The surface covered by this minibinder is a mostly helical patch on an HTH LytTR-type domain-containing protein from Bacillota. It offers positively charged arginines, aromatic rings and exposed backbone groups. All structures and binding effects here are model predictions, and experiments might show something different.

The target sequence: MKIKLDISSERYDEIKSLLEERGIEIDDSADLVLSTSTPFIQHLTVREKDTNARAVLPVTDIICIESFGHTVEIQTQESIYLATDRLYRLVGSLDPTSFLRISNSVVIATNQIKQIKPTLSSKFILTLTNGKRVDVTRSYYHIFKDHFHI

The 94-residue starting binder: GEEEQKAIDDLLEEISLRSDEFFDETSDEELIRLFELFNDLDLYHLSRMISGPEHLEYFRRLAEKGSENARIAYEAYRGGYRGNPEYETRRARQ

Co-folded model of the target and the binder:
């Protein structure tokens, strides 16, 4: 039986040894994955911007999150929502492998990038799947570049 | 108390939204005093605010000047969010 072991480095060698003693092969290409439960949210309670109606939004629908003064807007393919919490707390609840901060006020879902254009001034211009264009600012250039290996 | 935590939450929001200006406008001595106010969850959020070499340098510099809390935030960033303090804190409360 082959599994991919996707757990923290602190316990990786310990758990790998235990599984191999039991005849389980660790293979990074395996279909079955063993991981710890995620500390990150899967759904978010929000309000529709235009109607103020409450909604429960799966995080997989999020394209980007943007702070404007006292409001935090969340864009999906179909609507704009308002978050009920501060941006930094919301970001802390989201999986950093799936959501990347690109400026002090903007977070994007990494799977919702349609196009990445580098510029001469250590910035990127992104086109998102809903057509929105956003800038990876200079302060975030290196973390963005490292995340995508570019 | 609740009033003190609200003030800390407002400070974290300010740092998050204006981090470059905040770190440039605030002396290292004052930053070290402010960082001593932060609990483990606050330090986790600070670690999520590190955006690249410039932010890493602020935390590294404060750690070298003796801020244990800056060291904790820096190490949480280097750990790639493994051992998430918010997760452990919520689990301990249950």
């Amino acid at each position: 039986m082959k599994i991919k072991l996707d757990i923290s480095s602190e316990r990786y060698d310990e758990i790998k040894s235990l599984l191999e003693e039991r005849g389980i092969e660790i293979d990074d290409s395996a279909d079955l994955v063993l991981s710890t439960s995620t500390p990150f949210i899967q759904h978010l309670t929000v309000r529709e911007k235009d109607t103020n109606a409450r909604a429960v939004l799966p995080v997989t629908d999020i394209i980007c999150i943007e702070s404007f003064g006292h409001t935090v807007e969340i864009q999906t393919q179909e609507s704009i929502y308002l978050a009920t919490d501060r941006l930094y707390r919301l970001v802390g609840s989201l999986d950093p492998t799936s959501f990347l901060r690109i400026s002090n006020s903007v977070v994007i879902a990494t799977n919702q990038i349609k196009q990445i254009k580098p510029t001469l001034s250590s910035k990127f211009i992104l086109t998102l799947t809903n057509g929105k264009r956003v800038d990876v600012t200079r302060s975030y250039y290196h973390i963005f570049k490292d995340h995508f290996h570019i | 108390g609740e009033e003190e935590q609200k003030a800390i939450d407002d400070l974290l929001e300010e740092i998050s939204l204006r981090s470059d200006e905040f770190f440039d406008e605030t002396s290292d001595e004052e930053l070290i005093r402010l960082f001593e106010l932060f609990n483990d969850l606050d330090l986790y959020h600070l670690s999520r605010m590190i955006s690249g070499p410039e932010h890493l340098e602020y935390f590294r510099r404060l750690a070298e000047k003796g801020s244990e809390n800056a060291r904790i935030a820096y190490e949480a960033y280097r750990g790639g969010y493994r051992g998430n303090p918010e997760y452990e804190t919520r689990r301990a409360r249950q």

The binder's first helix lies along the target's R86, Y88 and R89, and its fourth helix meets the stretch from Y88 to P96. The loop after that helix reaches the target's S139 and Y140. Each variant is made from the baseline, the best design so far, and compared with it.

We begin with H45Y/S51I/G52D. The binder's H45 rests against the target's Y88 and R89. Its S51 hydrogen bonds to the backbone of target S139 and leans on Y140, while its G52 only grazes S139. In this binder, the three changes are predicted to reduce binding sharply. The new tyrosine adds a contact with target G92 and the isoleucine reaches I143, but the serine's hydrogen bond is gone and the binder shifts. Its R48 loses hold of target V91 and L94, and its P53 leaves H142. Bulkier side chains may be pushing it out of place, though no single change can be blamed.

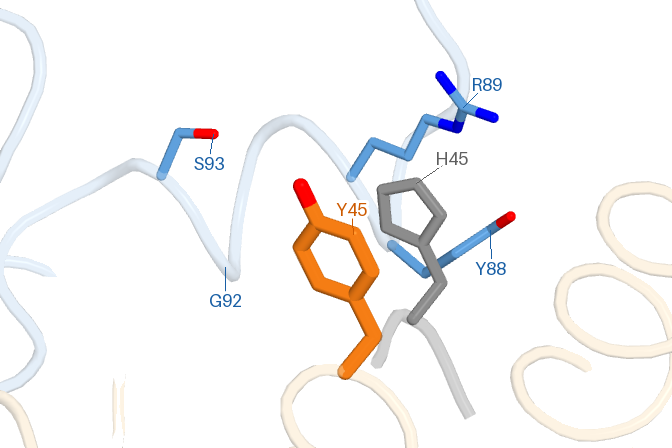
H45Y beside target Y88, R89, G92 and S93, with the old side chain in gray, the new one in orange and the target in blue. Only one of the repeated predictions is pictured each time, with dashes for its possible hydrogen bonds; a bond that most other predictions lack is treated as absent in the text.

E54R reverses a charge in the binder's fifth helix, where the glutamate just brushes target S139. The result is predicted to be a poorer binder than the baseline. The arginine finds no lasting partner, although the binder's Y81 gains a contact with target F40. The contacts do not explain the loss.

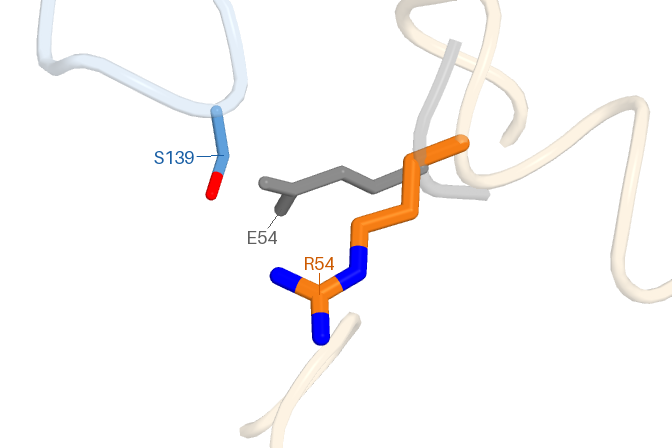
E54R near target S139.

S19Y/H45L/G52Y changes the binder's histidine on target Y88 and R89, along with two small residues that skim target N104 and S139, respectively. The combination is predicted to weaken binding severely. No reliable bound arrangement emerges, so there are no new contacts to read. Two tyrosines may be too much for spots that held serine and glycine, but losing the histidine could matter too.

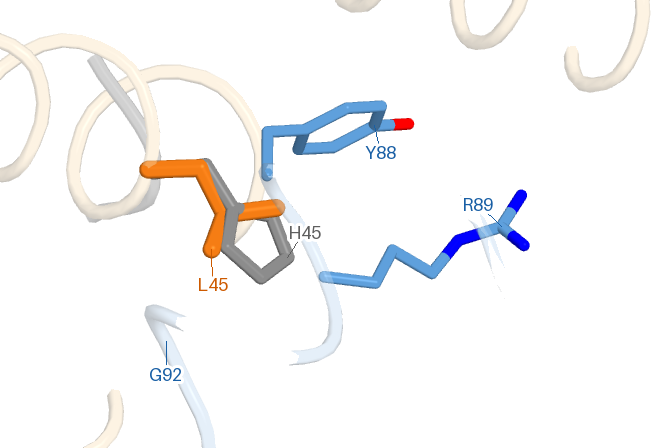
H45L, overlaid on the baseline pose, with target Y88, R89 and G92.

Y77K replaces a tyrosine in the binder's sixth helix that has only a glancing contact with target I143. Here the change is expected to reduce binding. The lysine touches I143 just as lightly, so the contacts offer no clear reason.

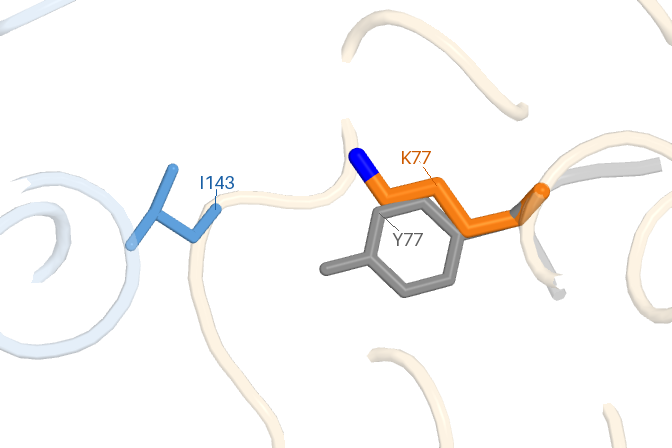
Y77K near target I143.

Y81S shrinks a loop residue of the binder whose ring lies against target P96. This variant is predicted to bind less well than the baseline. The serine makes no steady contact with the target. Aromatic rings sit well against proline, and losing that pairing is the likely cost.

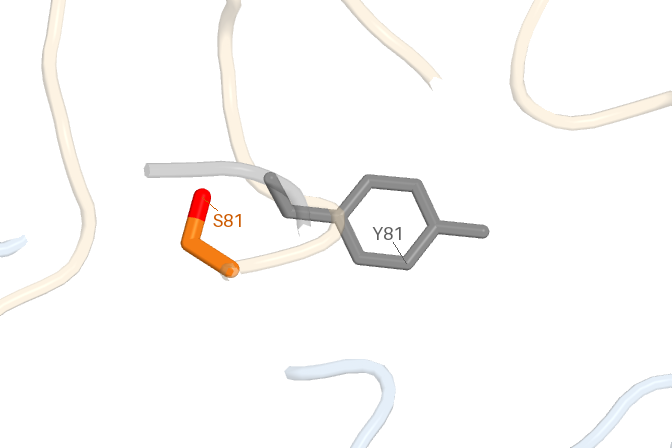
Y81S, with the old binder overlaid on the new pose and no target residue close enough to draw.

M49S alters the binder's fourth helix, where the methionine presses against target Y88. It weakens predicted binding a great deal, and the binder no longer settles into a convincing position. A long, flexible, nonpolar side chain can mold itself to a tyrosine ring, whereas a short, polar serine would probably leave a gap.

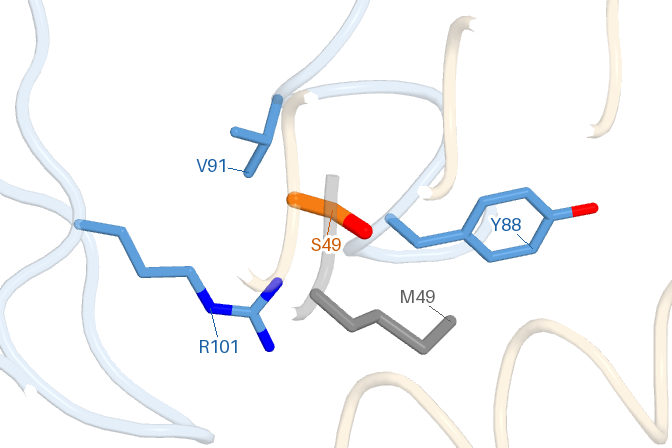
M49S with target Y88, V91 and R101.

Next door is R48F. The binder's arginine hydrogen bonds to the backbone of target V91, G92 and L94, and also lies against V91, G92 and P96. With phenylalanine, modelled binding falls steeply, and the complex has no dependable geometry. Backbone carbonyls near the end of a helix often lack partners, and arginine can serve several at once. Phenylalanine supplies bulk but cannot donate those bonds, which likely explains the drop.

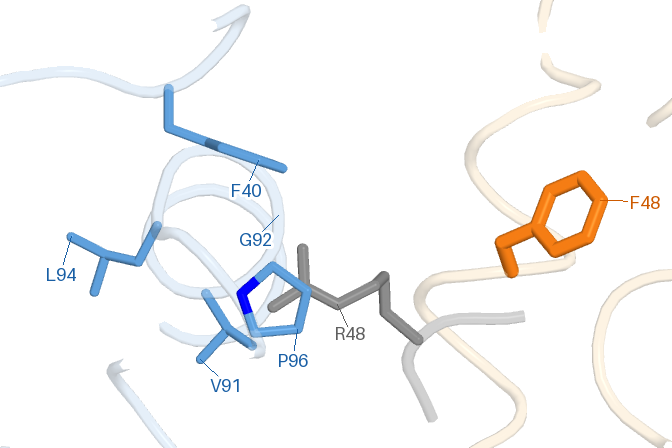
R48F, overlaid on the baseline pose, with target F40, V91, G92, L94 and P96.

In D9N/R18M/E54H, the best-connected of the old residues is the binder's D9, which forms a salt bridge with target R89 and a backbone hydrogen bond with R86. The binder's R18 and E54 barely reach target N104 and S139, respectively. This is expected to be a far poorer binder than the baseline, and its placement is uncertain. Asparagine keeps aspartate's shape without its charge, making the salt bridge a natural suspect, but the other changes may contribute.

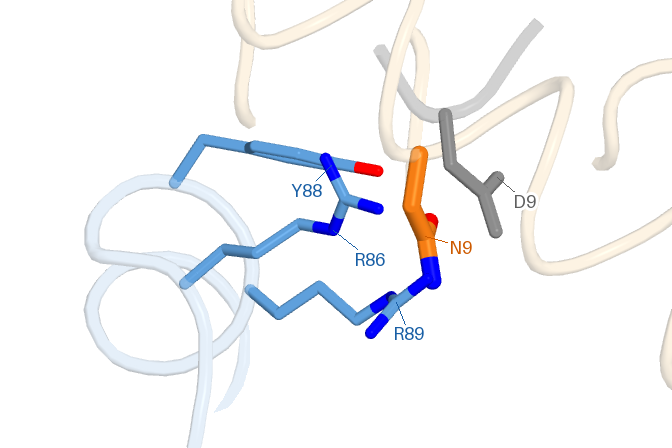
D9N, overlaid on the baseline pose, with target R86, Y88 and R89.

Y77P returns to the binder tyrosine that grazes target I143. It has no clear effect on predicted binding, and the baseline stays. The proline makes no steady target contact, so the light touch on I143 appears dispensable. That suggests the earlier loss at this position came from adding lysine more than from removing the ring.

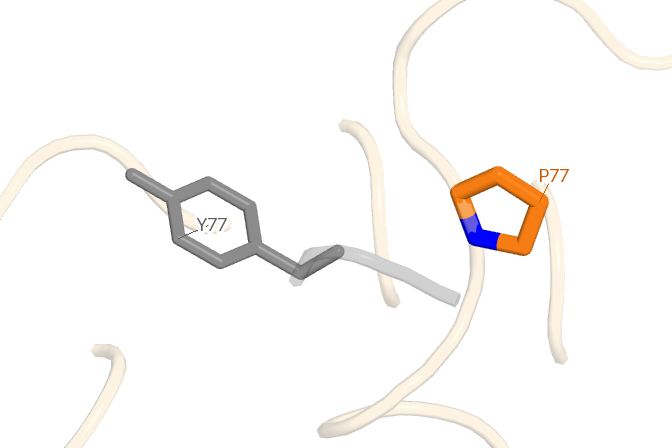
Y77P, with the old binder overlaid on the new pose and no target residue close enough to draw.

S51V changes only the binder's loop serine, which bonds to the backbone of target S139 and touches Y140. In this binder, valine is predicted to reduce binding greatly, leaving no trustworthy docked structure. Like the earlier isoleucine, it lacks a hydroxyl and branches close to the backbone. Either the missing bond or crowding could be responsible.

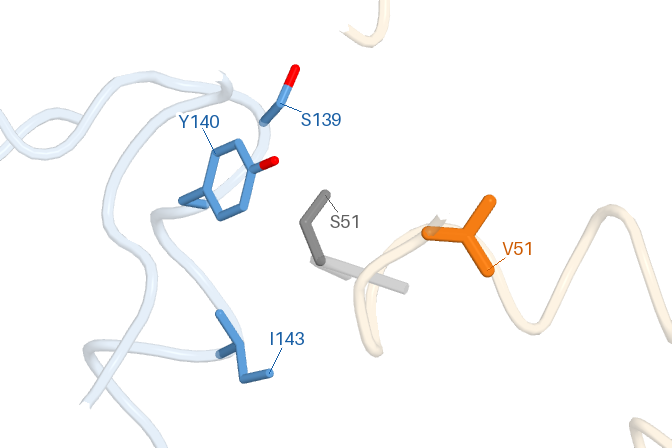
S51V, overlaid on the baseline pose, with target S139, Y140 and I143.

E13M removes a charge from the binder's first helix. The glutamate lies across target R86 and Y88 and forms a salt bridge with R86. The variant is predicted to be much poorer at binding than the baseline, and it finds no well-defined position. Methionine has similar reach but cannot pair with arginine's charge, so nonpolar contact alone seems insufficient.

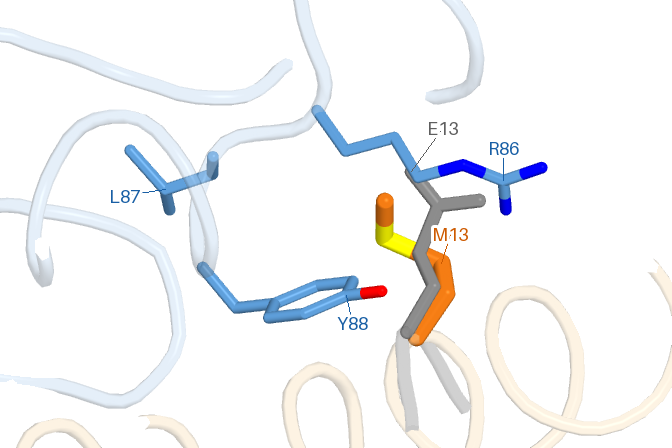
E13M, overlaid on the baseline pose, with target R86, L87 and Y88.

D10P/R48L/R90V replaces three binder residues: an aspartate paired with target R86, the arginine that grips the backbone around target G92, and an arginine with no regular target contact. Together they weaken computed binding drastically, and no credible complex forms. Proline removes a salt bridge and may disrupt the first helix, while leucine cannot make arginine's hydrogen bonds. Their shares of the loss cannot be separated.

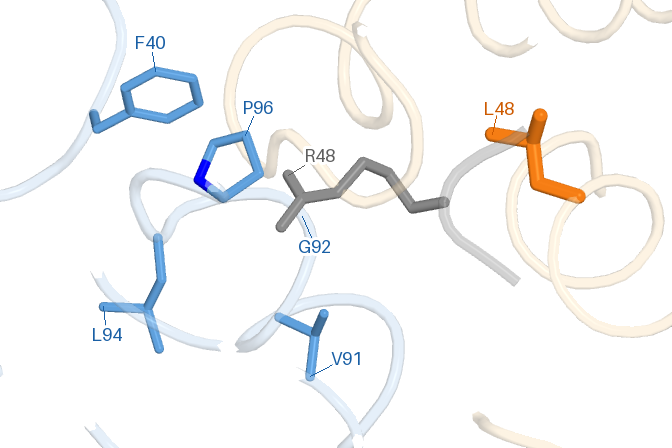
R48L, overlaid on the baseline pose, with target F40, V91, G92, L94 and P96.

D9E/L17V/H45N makes milder substitutions. The binder's D9 engages target R86 and R89, its L17 has a backbone hydrogen bond with N104, and its H45 sits on Y88 and R89. This set is expected to reduce binding heavily, again without a reliable pose. Glutamate preserves the charge but moves it outward, valine is less comfortable in a helix, and asparagine has no ring. Any of these could disturb the fit.

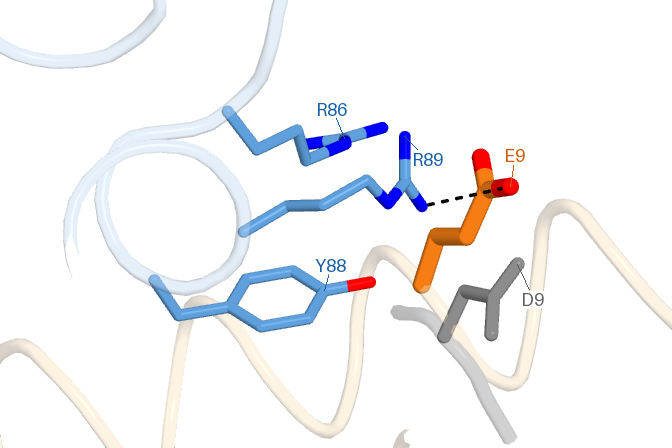
D9E with target R86, Y88 and R89.

R48T puts a short polar residue in place of the binder arginine that bonds to target V91, G92 and L94. It is expected to give a poorer binder than the baseline. The threonine only brushes G92, apparently too short to rebuild the bonds or reach P96. The loss is smaller than with phenylalanine, perhaps because a small side chain leaves the site empty without obstructing it.

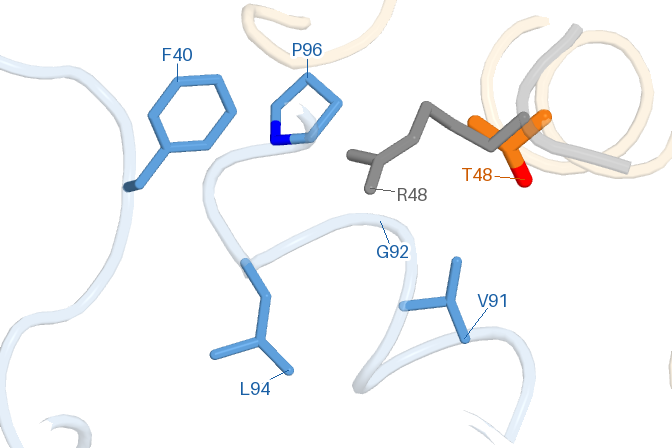
R48T with target F40, V91, G92, L94 and P96.

A73V enlarges a residue in the binder's sixth helix that has no steady contact with the target. It improves predicted binding and becomes the new baseline. The valine does not engage the target either, so direct contacts cannot explain the gain. It may help the binder's own helices fit together.

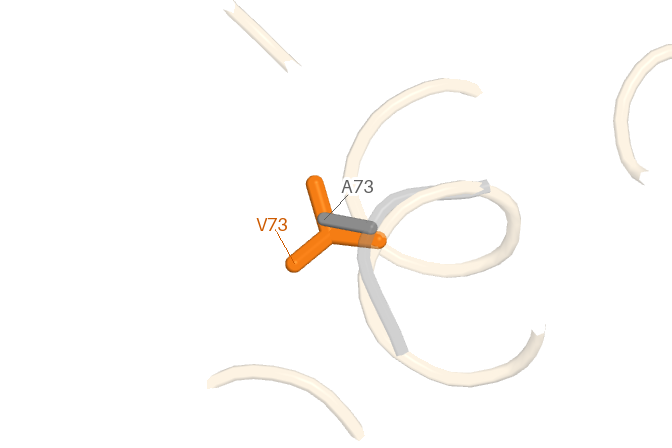
A73V, with the old binder overlaid on the new pose and no target residue close enough to draw.

With V73 in place, E13V revisits the binder glutamate that spans target R86 and Y88. The change is predicted to reduce binding sharply, and the binder's placement becomes unreliable. Valine and methionine differ in shape but both lack charge, which points to the salt bridge with R86 as the likely need.

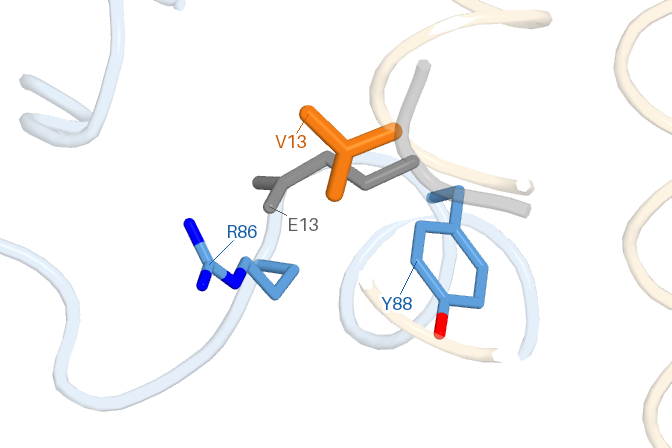
E13V with target R86 and Y88.

L12T changes a leucine in the binder's first helix that nestles against target Y88. This is modelled as a much weaker binder than the baseline. The threonine still touches Y88, but the binder shifts on the target. A smaller, more polar side chain probably supports the ring less well, so keeping a contact need not mean keeping the fit.

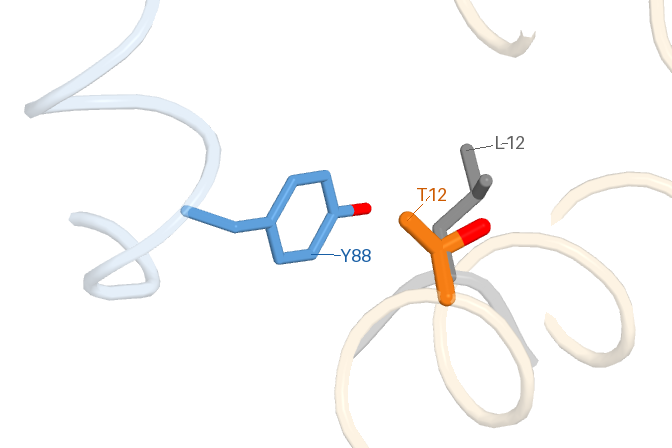
L12T with target Y88.

S51A/Y58L/E88Y changes the binder's loop serine and two binder residues with no steady target contact. In the current baseline, the serine touches target Y140 but no longer shows its hydrogen bond to S139. The combination improves predicted binding and is carried forward. The alanine keeps the Y140 contact, while the new leucine and tyrosine stay clear of the target. Elsewhere, the binder's S19 gains a hydrogen bond to target N104, and its H45 loses contact with R89. No one change can take the credit, but alanine's acceptability suggests that valine's problem at position 51 was crowding more than the missing hydroxyl.

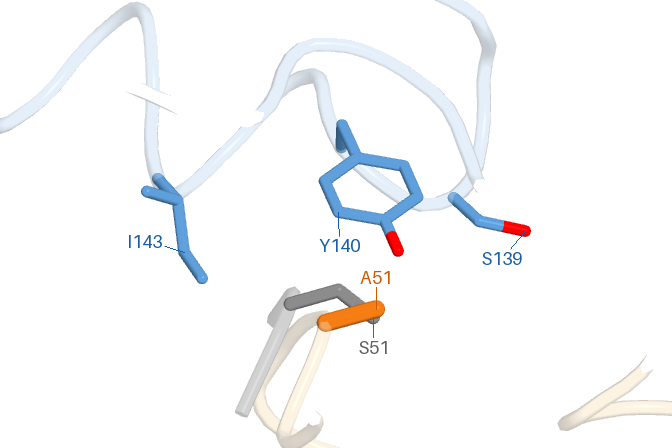
S51A with target S139, Y140 and I143.

That variant is the best overall. It carries S51A/Y58L/A73V/E88Y, has a confidently modelled interface, and is predicted to bind far better than the starting design.

Its sequence: GEEEQKAIDDLLEEISLRSDEFFDETSDEELIRLFELFNDLDLYHLSRMIAGPEHLELFRRLAEKGSENARIVYEAYRGGYRGNPEYYTRRARQ

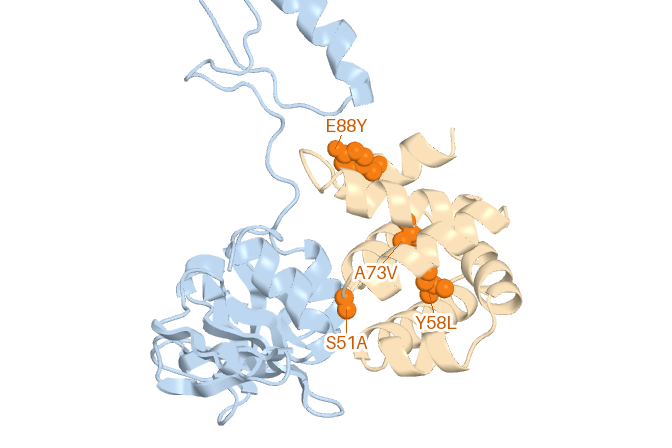
The final complex, with the target in pale blue, the binder in pale orange and side chains that differ from the start as orange spheres.

For this target, the predictions favor acidic residues facing its R86 and R89. The binder's E13 has the clearest support, since D9 and D10 were changed only alongside other residues. They also favor substantial nonpolar side chains around target Y88, supplied by the binder's L12 and M49, with H45 beside them. At binder position 48 they favor arginine, which reaches the backbone of target V91, G92 and L94. They prefer tyrosine to serine at position 81, against target P96, and a small residue at 51, against target Y140.

The changes to avoid, by these predictions, are neutralizing the binder's E13, replacing its R48, putting small polar residues at 12 or 49, and branching the side chain at 51. A new positive charge at binder position 54 or 77 is also disfavored. With the main contacts intact, positions off the interface are worth exploring, as the predicted gain from valine at 73 suggests.